# A Minibinder Against a Bacillaceae Group-Specific Protein

The target is a group-specific protein from Bacillaceae, or possibly one domain of it. Its site comprises an exposed strand with neighboring loop and helix residues.

Target sequence: MFDPTAFDNLKTVLEGAVYDADLDGSISVTGRKDLVDLAAMSRVYEIQFQLKESKDAAAVFRLAMSLPELSGELLKTNDVHSCEIGLTFHEKGPEEFTFAKRMIEEDWGVNFKVRHQVMYDVPFKEYSHVYHVQFGRSISEDHVDDLMAMTEHAITTLEKIAEGGS

Starting binder, 85 residues: GPLATFKLDDDITVEVFSLDYDPKTNTLTAVIRLIDKDGNTGTLKMTFDYNTGWLIYDILEEDPDFKVSPDYERLIELLGILAKQ

A model of the two together, with the target as the first chain:
Amino acid sequence: MFDPTAFDNLKTVLEGAVYDADLDGSISVTGRKDLVDLAAMSRVYEIQFQLKESKDAAAVFRLAMSLPELSGELLKTNDVHSCEIGLTFHEKGPEEFTFAKRMIEEDWGVNFKVRHQVMYDVPFKEYSHVYHVQFGRSISEDHVDDLMAMTEHAITTLEKIAEGGS
Amino acid sequence: GPLATFKLDDDITVEVFSLDYDPKTNTLTAVIRLIDKDGNTGTLKMTFDYNTGWLIYDILEEDPDFKVSPDYERLIELLGILAKQ
Repeated sequence: MFDPTAFDNLKTVLEGAVYDADLDGSISVTGRKDLVDLAAMSRVYEIQFQLKESKDAAAVFRLAMSLPELSGELLKTNDVHSCEIGLTFHEKGPEEFTFAKRMIEEDWGVNFKVRHQVMYDVPFKEYSHVYHVQFGRSISEDHVDDLMAMTEHAITTLEKIAEGGS
Repeated sequence: GPLATFKLDDDITVEVFSLDYDPKTNTLTAVIRLIDKDGNTGTLKMTFDYNTGWLIYDILEEDPDFKVSPDYERLIELLGILAKQ
């Protein structure tokens, strides 16, 4: 059996943290992807979850490692192996203006930009909001505790989005 | 300055900073500023796909009190006319 890569170890930590919350009954996992993105030349893992009582809001974690970085680990040509980490919140509804962006900014700090993109179905007047938390940093196996804390914190943020910011 | 300025309705003025129609994709892309009657602004980068009816926009800047919700169907119509000039 081959030793797992840093990507595989970080994926396992993230997946485990999210599924522990699923088992506790606070969230439901609603999607997973583990793929190679040929356009970006990277390995990508995503896990999506939502609160059990709310289907209009979701969170998605994304881990990505470039194929050159992954190849360097497999060939043992470098010592430090890191992934890009991304967090996205999703919200659907009839309202163009919600409190979600402010809640995300307050929970994740003023040092992280939040990119707010809206998809609007003009005939049906439904808004799909996407909030990308811009960490601008990589994580490595040294950041496992941070990854677990981020998972718990993302669930807290999702609860605030679902409650409308009260 | 803006390429064009117009009133969308009694409450909303639109300033257009860029505007492009791509016939290969049948999409309209614009950077606009929406201005309410109190002078609060929101700046959007938007793309409308005529084939699907989807509007996608990024909110680039917004004043804290800006809560204007334009008639996007009318806005897209007017921007489309402007893009053909």

All structures and outcomes described here are computed predictions, plausible but untested by experiment.

The binder's fifth strand pairs with the target strand: Gly53, Leu55, Tyr57 and Ile59 form backbone hydrogen bonds with target Val122, Tyr120, Val118 and His116, respectively. Each mutant alters the binder and is compared with the parent sequence, the best design up to that point.

## 1. Leucine 55 to tyrosine, glutamate 62 to leucine

Leu55 rests against target Tyr120, while Glu62 grazes target Lys101. The mutant is predicted to bind worse and has no reliable placement. Crowding at the paired strands or removal of a charge near the lysine could be responsible.

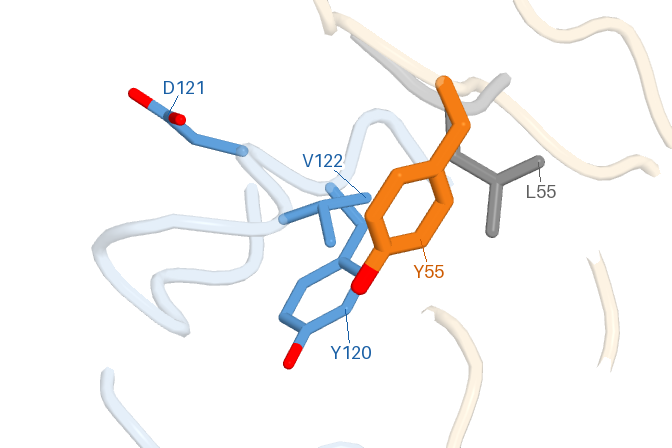
Leucine 55 to tyrosine, overlaid on the parent's pose, with the old side chain gray, the new one orange, and target Tyr120, Asp121 and Val122 blue. These views use one predicted model apiece and draw its polar contacts as dashes; the description keeps to bonds found in a majority of the models.

## 2. Leucine 55 to tyrosine, tyrosine 57 to isoleucine

Leu55 contacts target Tyr120; its strand neighbor Tyr57 lies against target Val118 and hydrogen-bonds to target Glu96. Predicted binding is far worse, with no dependable pose. Isoleucine lacks tyrosine's hydroxyl, but the two mutations' effects cannot be separated.

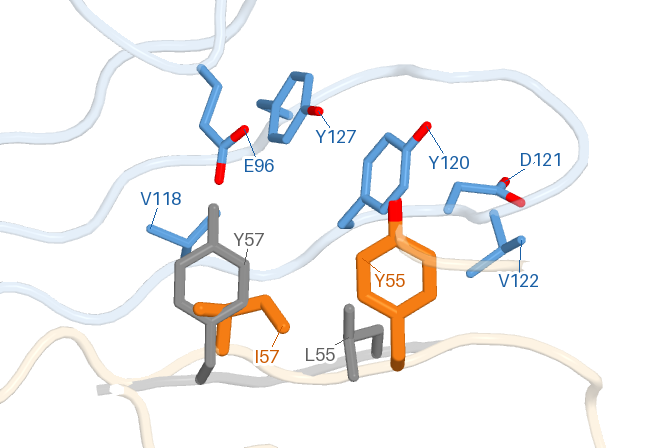
Leucine 55 to tyrosine and tyrosine 57 to isoleucine, overlaid on the parent's pose near target Glu96, Val118 and Tyr120.

## 3. Tyrosine 72 to tryptophan

Tyr72, in the binder's first helix, touches target Tyr120 and Glu96, hydrogen-bonding to the latter. Predicted binding is essentially unchanged, and the parent sequence stays. Trp72 keeps only the Tyr120 contact, while binder Asp58 and Lys67 reach target Gln117 and Phe97, respectively. These gains and the larger ring may offset the lost bond.

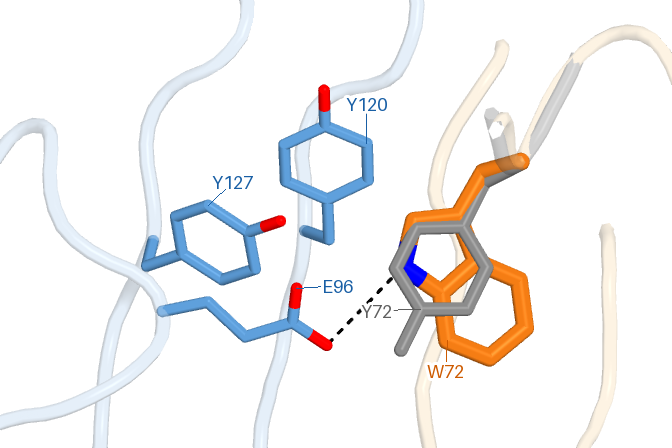
Tyrosine 72 to tryptophan, with target Glu96, Tyr120 and Tyr127.

## 4. Leucine 55 to histidine

Leu55 supplies a nonpolar surface to target Tyr120. With histidine, the binder is predicted to bind much worse and finds no convincing pose. A rigid, polar ring probably fits poorly beside the paired backbones.

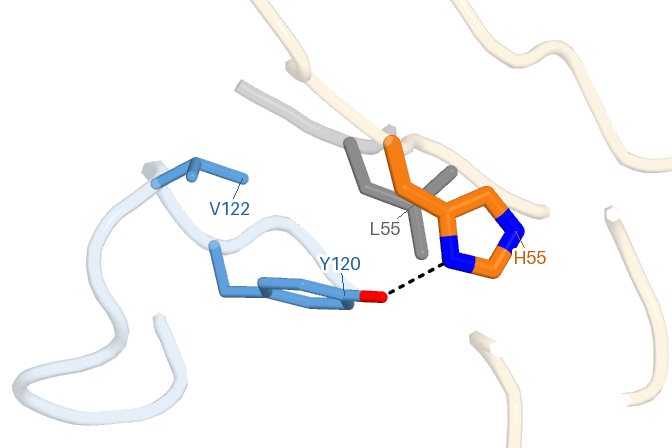
Leucine 55 to histidine, with target Tyr120 and Val122.

## 5. Aspartate 11 to asparagine, tryptophan 54 to arginine

Asp11, in a loop, has no lasting target contact; Trp54 lies across target Met119 and Asp121. This mutant is predicted to bind better and becomes the parent sequence. Arg54 forms a salt bridge with target Asp121, binder Asp58 meets target Gln117, and Asn11 remains uninvolved. Charge pairing is a plausible cause, although neither mutation is tested alone.

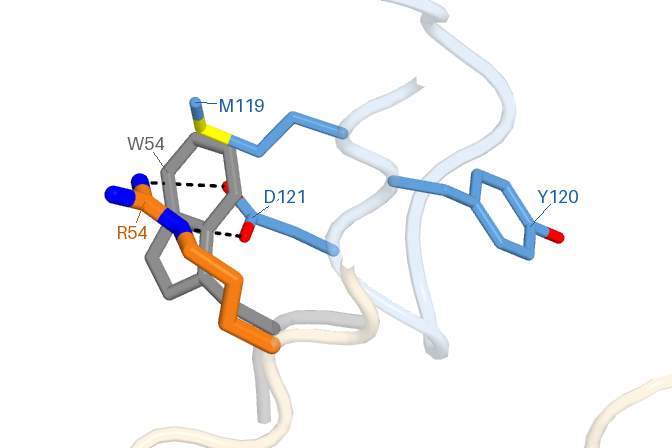
Tryptophan 54 to arginine, with target Met119, Tyr120 and Asp121.

## 6. Leucine 55 to alanine

Leu55 engages target Tyr120 through both backbone and side chain. The alanine mutant is predicted to bind worse. Ala55 retains the backbone bond and some packing, and binder Tyr57 settles against target Glu96. A methyl group seems to preserve strand pairing while filling the space less well.

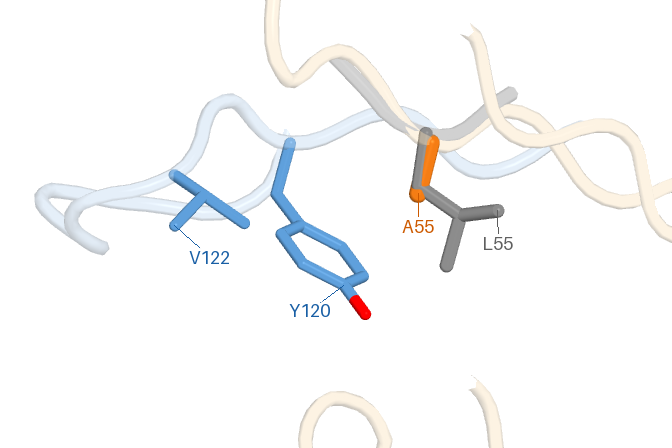
Leucine 55 to alanine, with target Tyr120 and Val122.

## 7. Tyrosine 72 to glycine

Tyr72 spans target Glu96 and Tyr120. Removing its side chain worsens predicted binding. Gly72 only brushes Tyr120, though binder Tyr57 now leans on Glu96. Lost ring packing is a likely cost, and glycine may also loosen the helix.

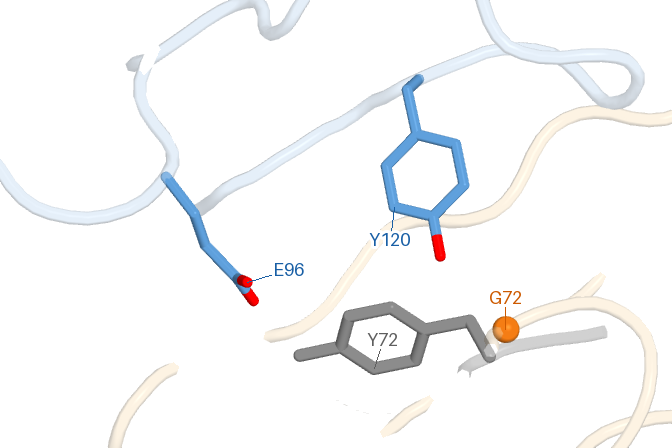
Tyrosine 72 to glycine, with target Glu96 and Tyr120.

## 8. Isoleucine 59 to serine

Ile59 sits against target His116 at one end of the paired strands. The mutant is predicted to bind far worse, and its position becomes uncertain. Small, polar serine probably gives up both nonpolar packing and isoleucine's strong preference for strands.

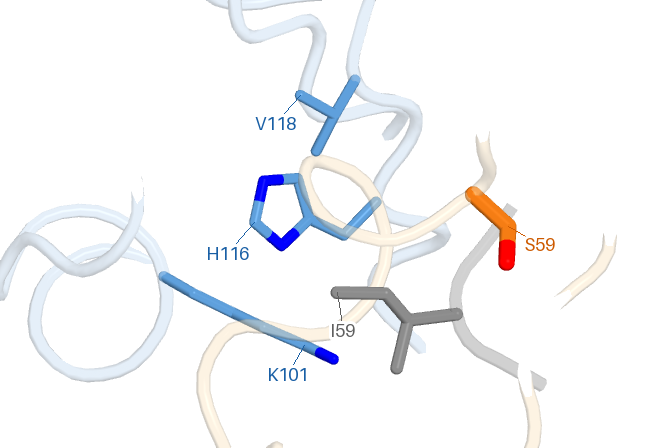
Isoleucine 59 to serine, overlaid on the parent's pose near target Lys101, His116 and Val118.

## 9. Valine 68 to tryptophan

Val68, in a loop, makes glancing contact with target Phe97. The mutant is predicted to bind better, so Trp68 is carried forward. It only skims target Glu96 and Phe97, and binder Glu62 approaches the similarly charged target Glu105. These contacts do not explain the gain.

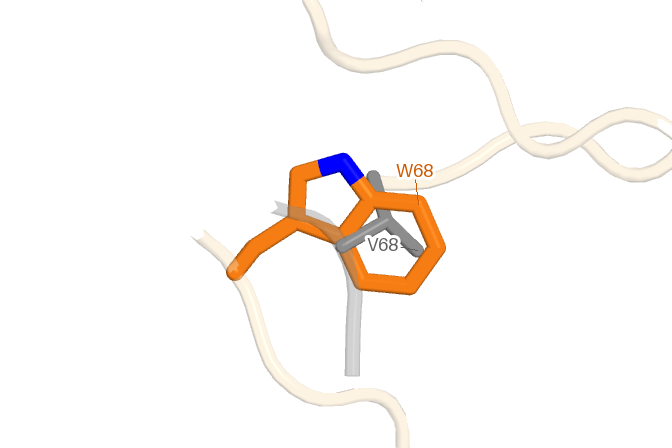
Valine 68 to tryptophan, with no target residue close enough to draw.

## 10. Glycine 42 to leucine

Gly42, in the fourth strand, makes no consistent target contact. Predicted binding improves, and Leu42 joins the parent sequence. The new side chain reaches target Phe97, probably helping by covering part of its nonpolar ring.

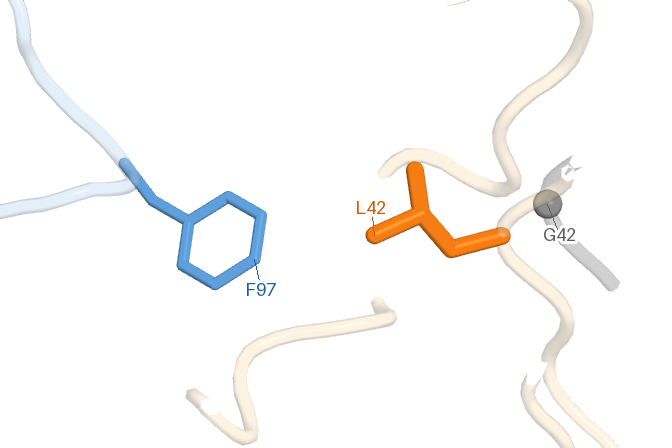
Glycine 42 to leucine, with target Phe97.

## 11. Arginine 54 to asparagine, tyrosine 72 to isoleucine

Arg54 pairs with target Asp121, and Tyr72 contacts target Glu96 and Tyr120. Together, the replacements are predicted to bind much worse, leaving no trustworthy pose. A positive charge and an aromatic ring disappear at once, and either loss could matter.

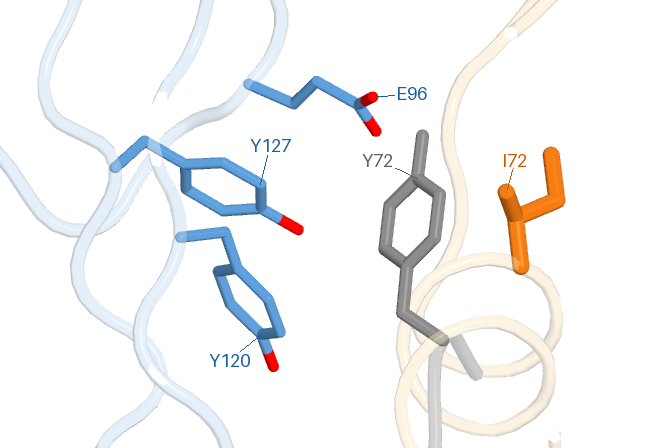
Tyrosine 72 to isoleucine, overlaid on the parent's pose near target Glu96, Tyr120 and Tyr127.

## 12. Tyrosine 57 to histidine

Tyr57 covers target Val118 and extends its hydroxyl toward target Glu96. The mutant is predicted to bind far worse. His57 keeps the backbone bond and packing with Val118 but loses the Glu96 bond, probably because it is too short. Contact with target Gln117 shifts from binder Ile56 to Asp58.

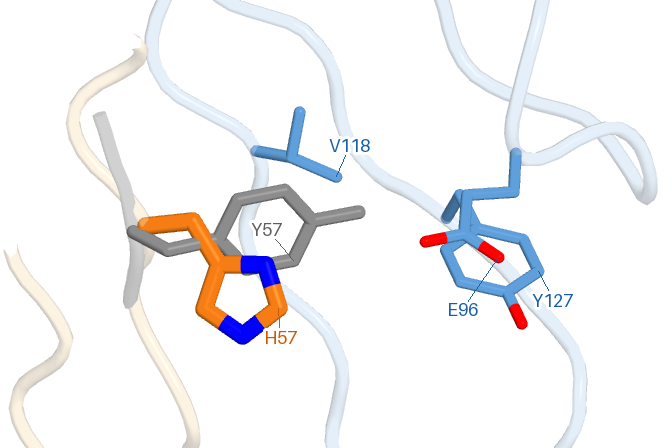
Tyrosine 57 to histidine, with target Glu96, Val118 and Tyr127.

## 13. Tyrosine 57 to asparagine

Tyr57 links target Val118 and Glu96. With asparagine, predicted binding falls sharply. Asn57 keeps only the backbone bond; binder Glu62 also loses a salt bridge to target Lys101, while Asp58 gains contact with target Gln117. As with histidine, a shorter polar group apparently cannot match tyrosine's reach.

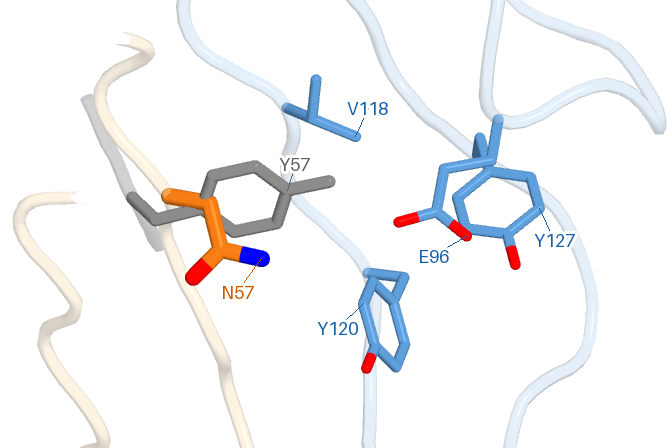
Tyrosine 57 to asparagine, with target Glu96, Val118, Tyr120 and Tyr127.

## 14. Threonine 47 to valine

Thr47, in the fourth strand, has no persistent target contact. The mutant is predicted to bind better and becomes the parent sequence. Val47 also stays clear of the target, so contacts offer no explanation; it may stabilize the binder's own sheet.

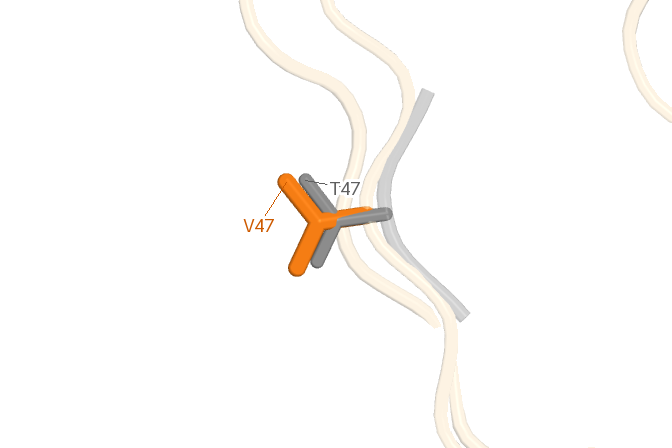
Threonine 47 to valine, with no target residue near enough to show.

## 15. Isoleucine 59 to glutamine, tyrosine 72 to isoleucine

Ile59 meets target His116, while Tyr72 touches target Glu96 and Tyr120. This combination is predicted to bind far worse and yields no credible pose. Polar glutamine may suit position 59 as poorly as serine, but the accompanying mutation leaves that uncertain.

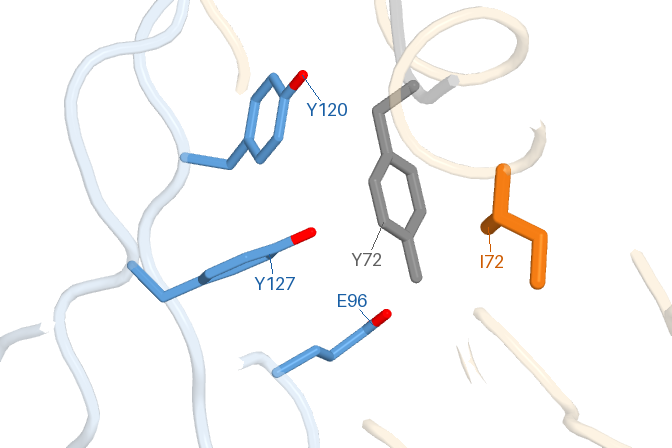
Tyrosine 72 to isoleucine, superimposed on the parent's pose beside target Glu96, Tyr120 and Tyr127.

## 16. Serine 69 to proline

Ser69, in a loop, hydrogen-bonds to target Glu96. The proline mutant is predicted to bind much worse. Pro69 touches Glu96 but cannot donate a hydrogen bond. Binder Tyr57 also loses its Glu96 bond, and Leu42 and Phe66 leave target Phe97. Proline probably reshapes the loop, at a cost that new contacts elsewhere do not repay.

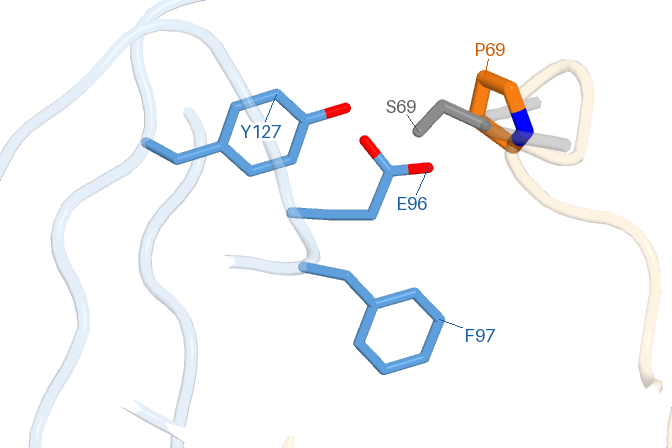
Serine 69 to proline, with target Glu96, Phe97 and Tyr127.

## 17. Tyrosine 72 to glutamate

Tyr72 bonds to target Glu96 and rests on target Tyr120. Predicted binding is far worse with glutamate. Glu72 nevertheless hydrogen-bonds to target Tyr120 and Tyr127 and forms a salt bridge with target Lys125. Meanwhile, binder positions 57 and 72 both lose their Glu96 bonds, and Phe66 leaves target Phe97. Repulsion from Glu96 may rearrange the interface, which would explain why glutamate fares worse than glycine.

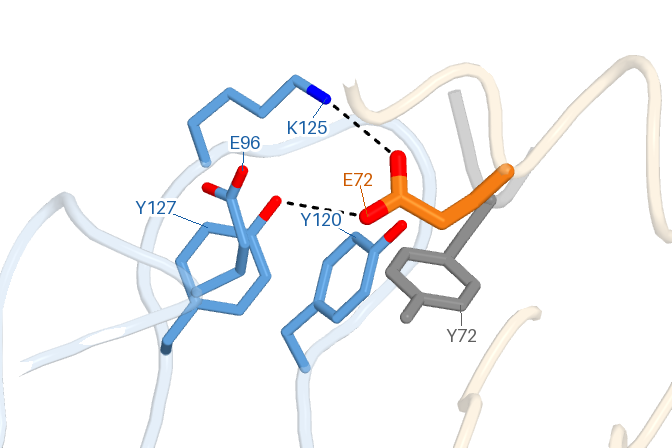
Tyrosine 72 to glutamate, with target Glu96, Tyr120, Lys125 and Tyr127.

## What the target favors

The best design is mutant 14, which carries Asn11, Leu42, Val47, Arg54 and Trp68. It is predicted to bind far better than the starting binder, with a confidently modelled interface.

Final sequence: GPLATFKLDDNITVEVFSLDYDPKTNTLTAVIRLIDKDGNTLTLKMVFDYNTGRLIYDILEEDPDFKWSPDYERLIELLGILAKQ

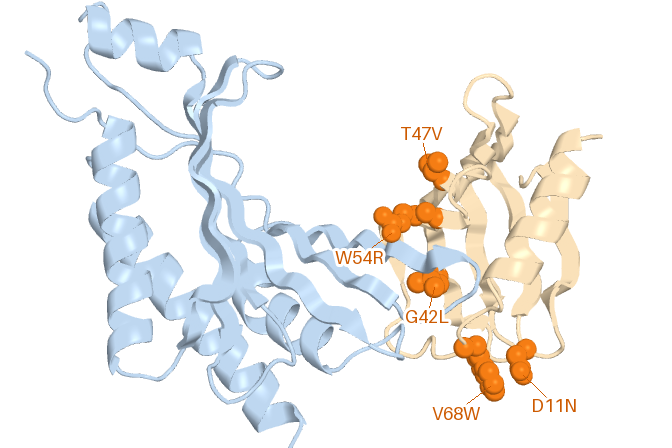
The final complex, with the target pale blue, the binder pale orange, and side chains that differ from the start as orange spheres.

The predictions favor a binder strand paired with the target from His116 to Val122. It is best served by leucine at 55 against target Tyr120, tyrosine at 57 reaching from target Val118 to Glu96, and isoleucine at 59 against target His116. Arginine at 54 complements target Asp121, though its benefit is not isolated.

Beside the strand, they favor serine at 69 bonding to target Glu96, a large aromatic residue at 72 on target Tyr120, and leucine at 42 against target Phe97. Trp68 and Val47 help for reasons the contacts leave open.

The predictions disfavor histidine or alanine at 55, shorter polar residues at 57, serine at 59, proline at 69, and glycine or a negative charge at 72. New polar contacts appear to be a poor trade when they disturb the arrangement around target Glu96 and Phe97.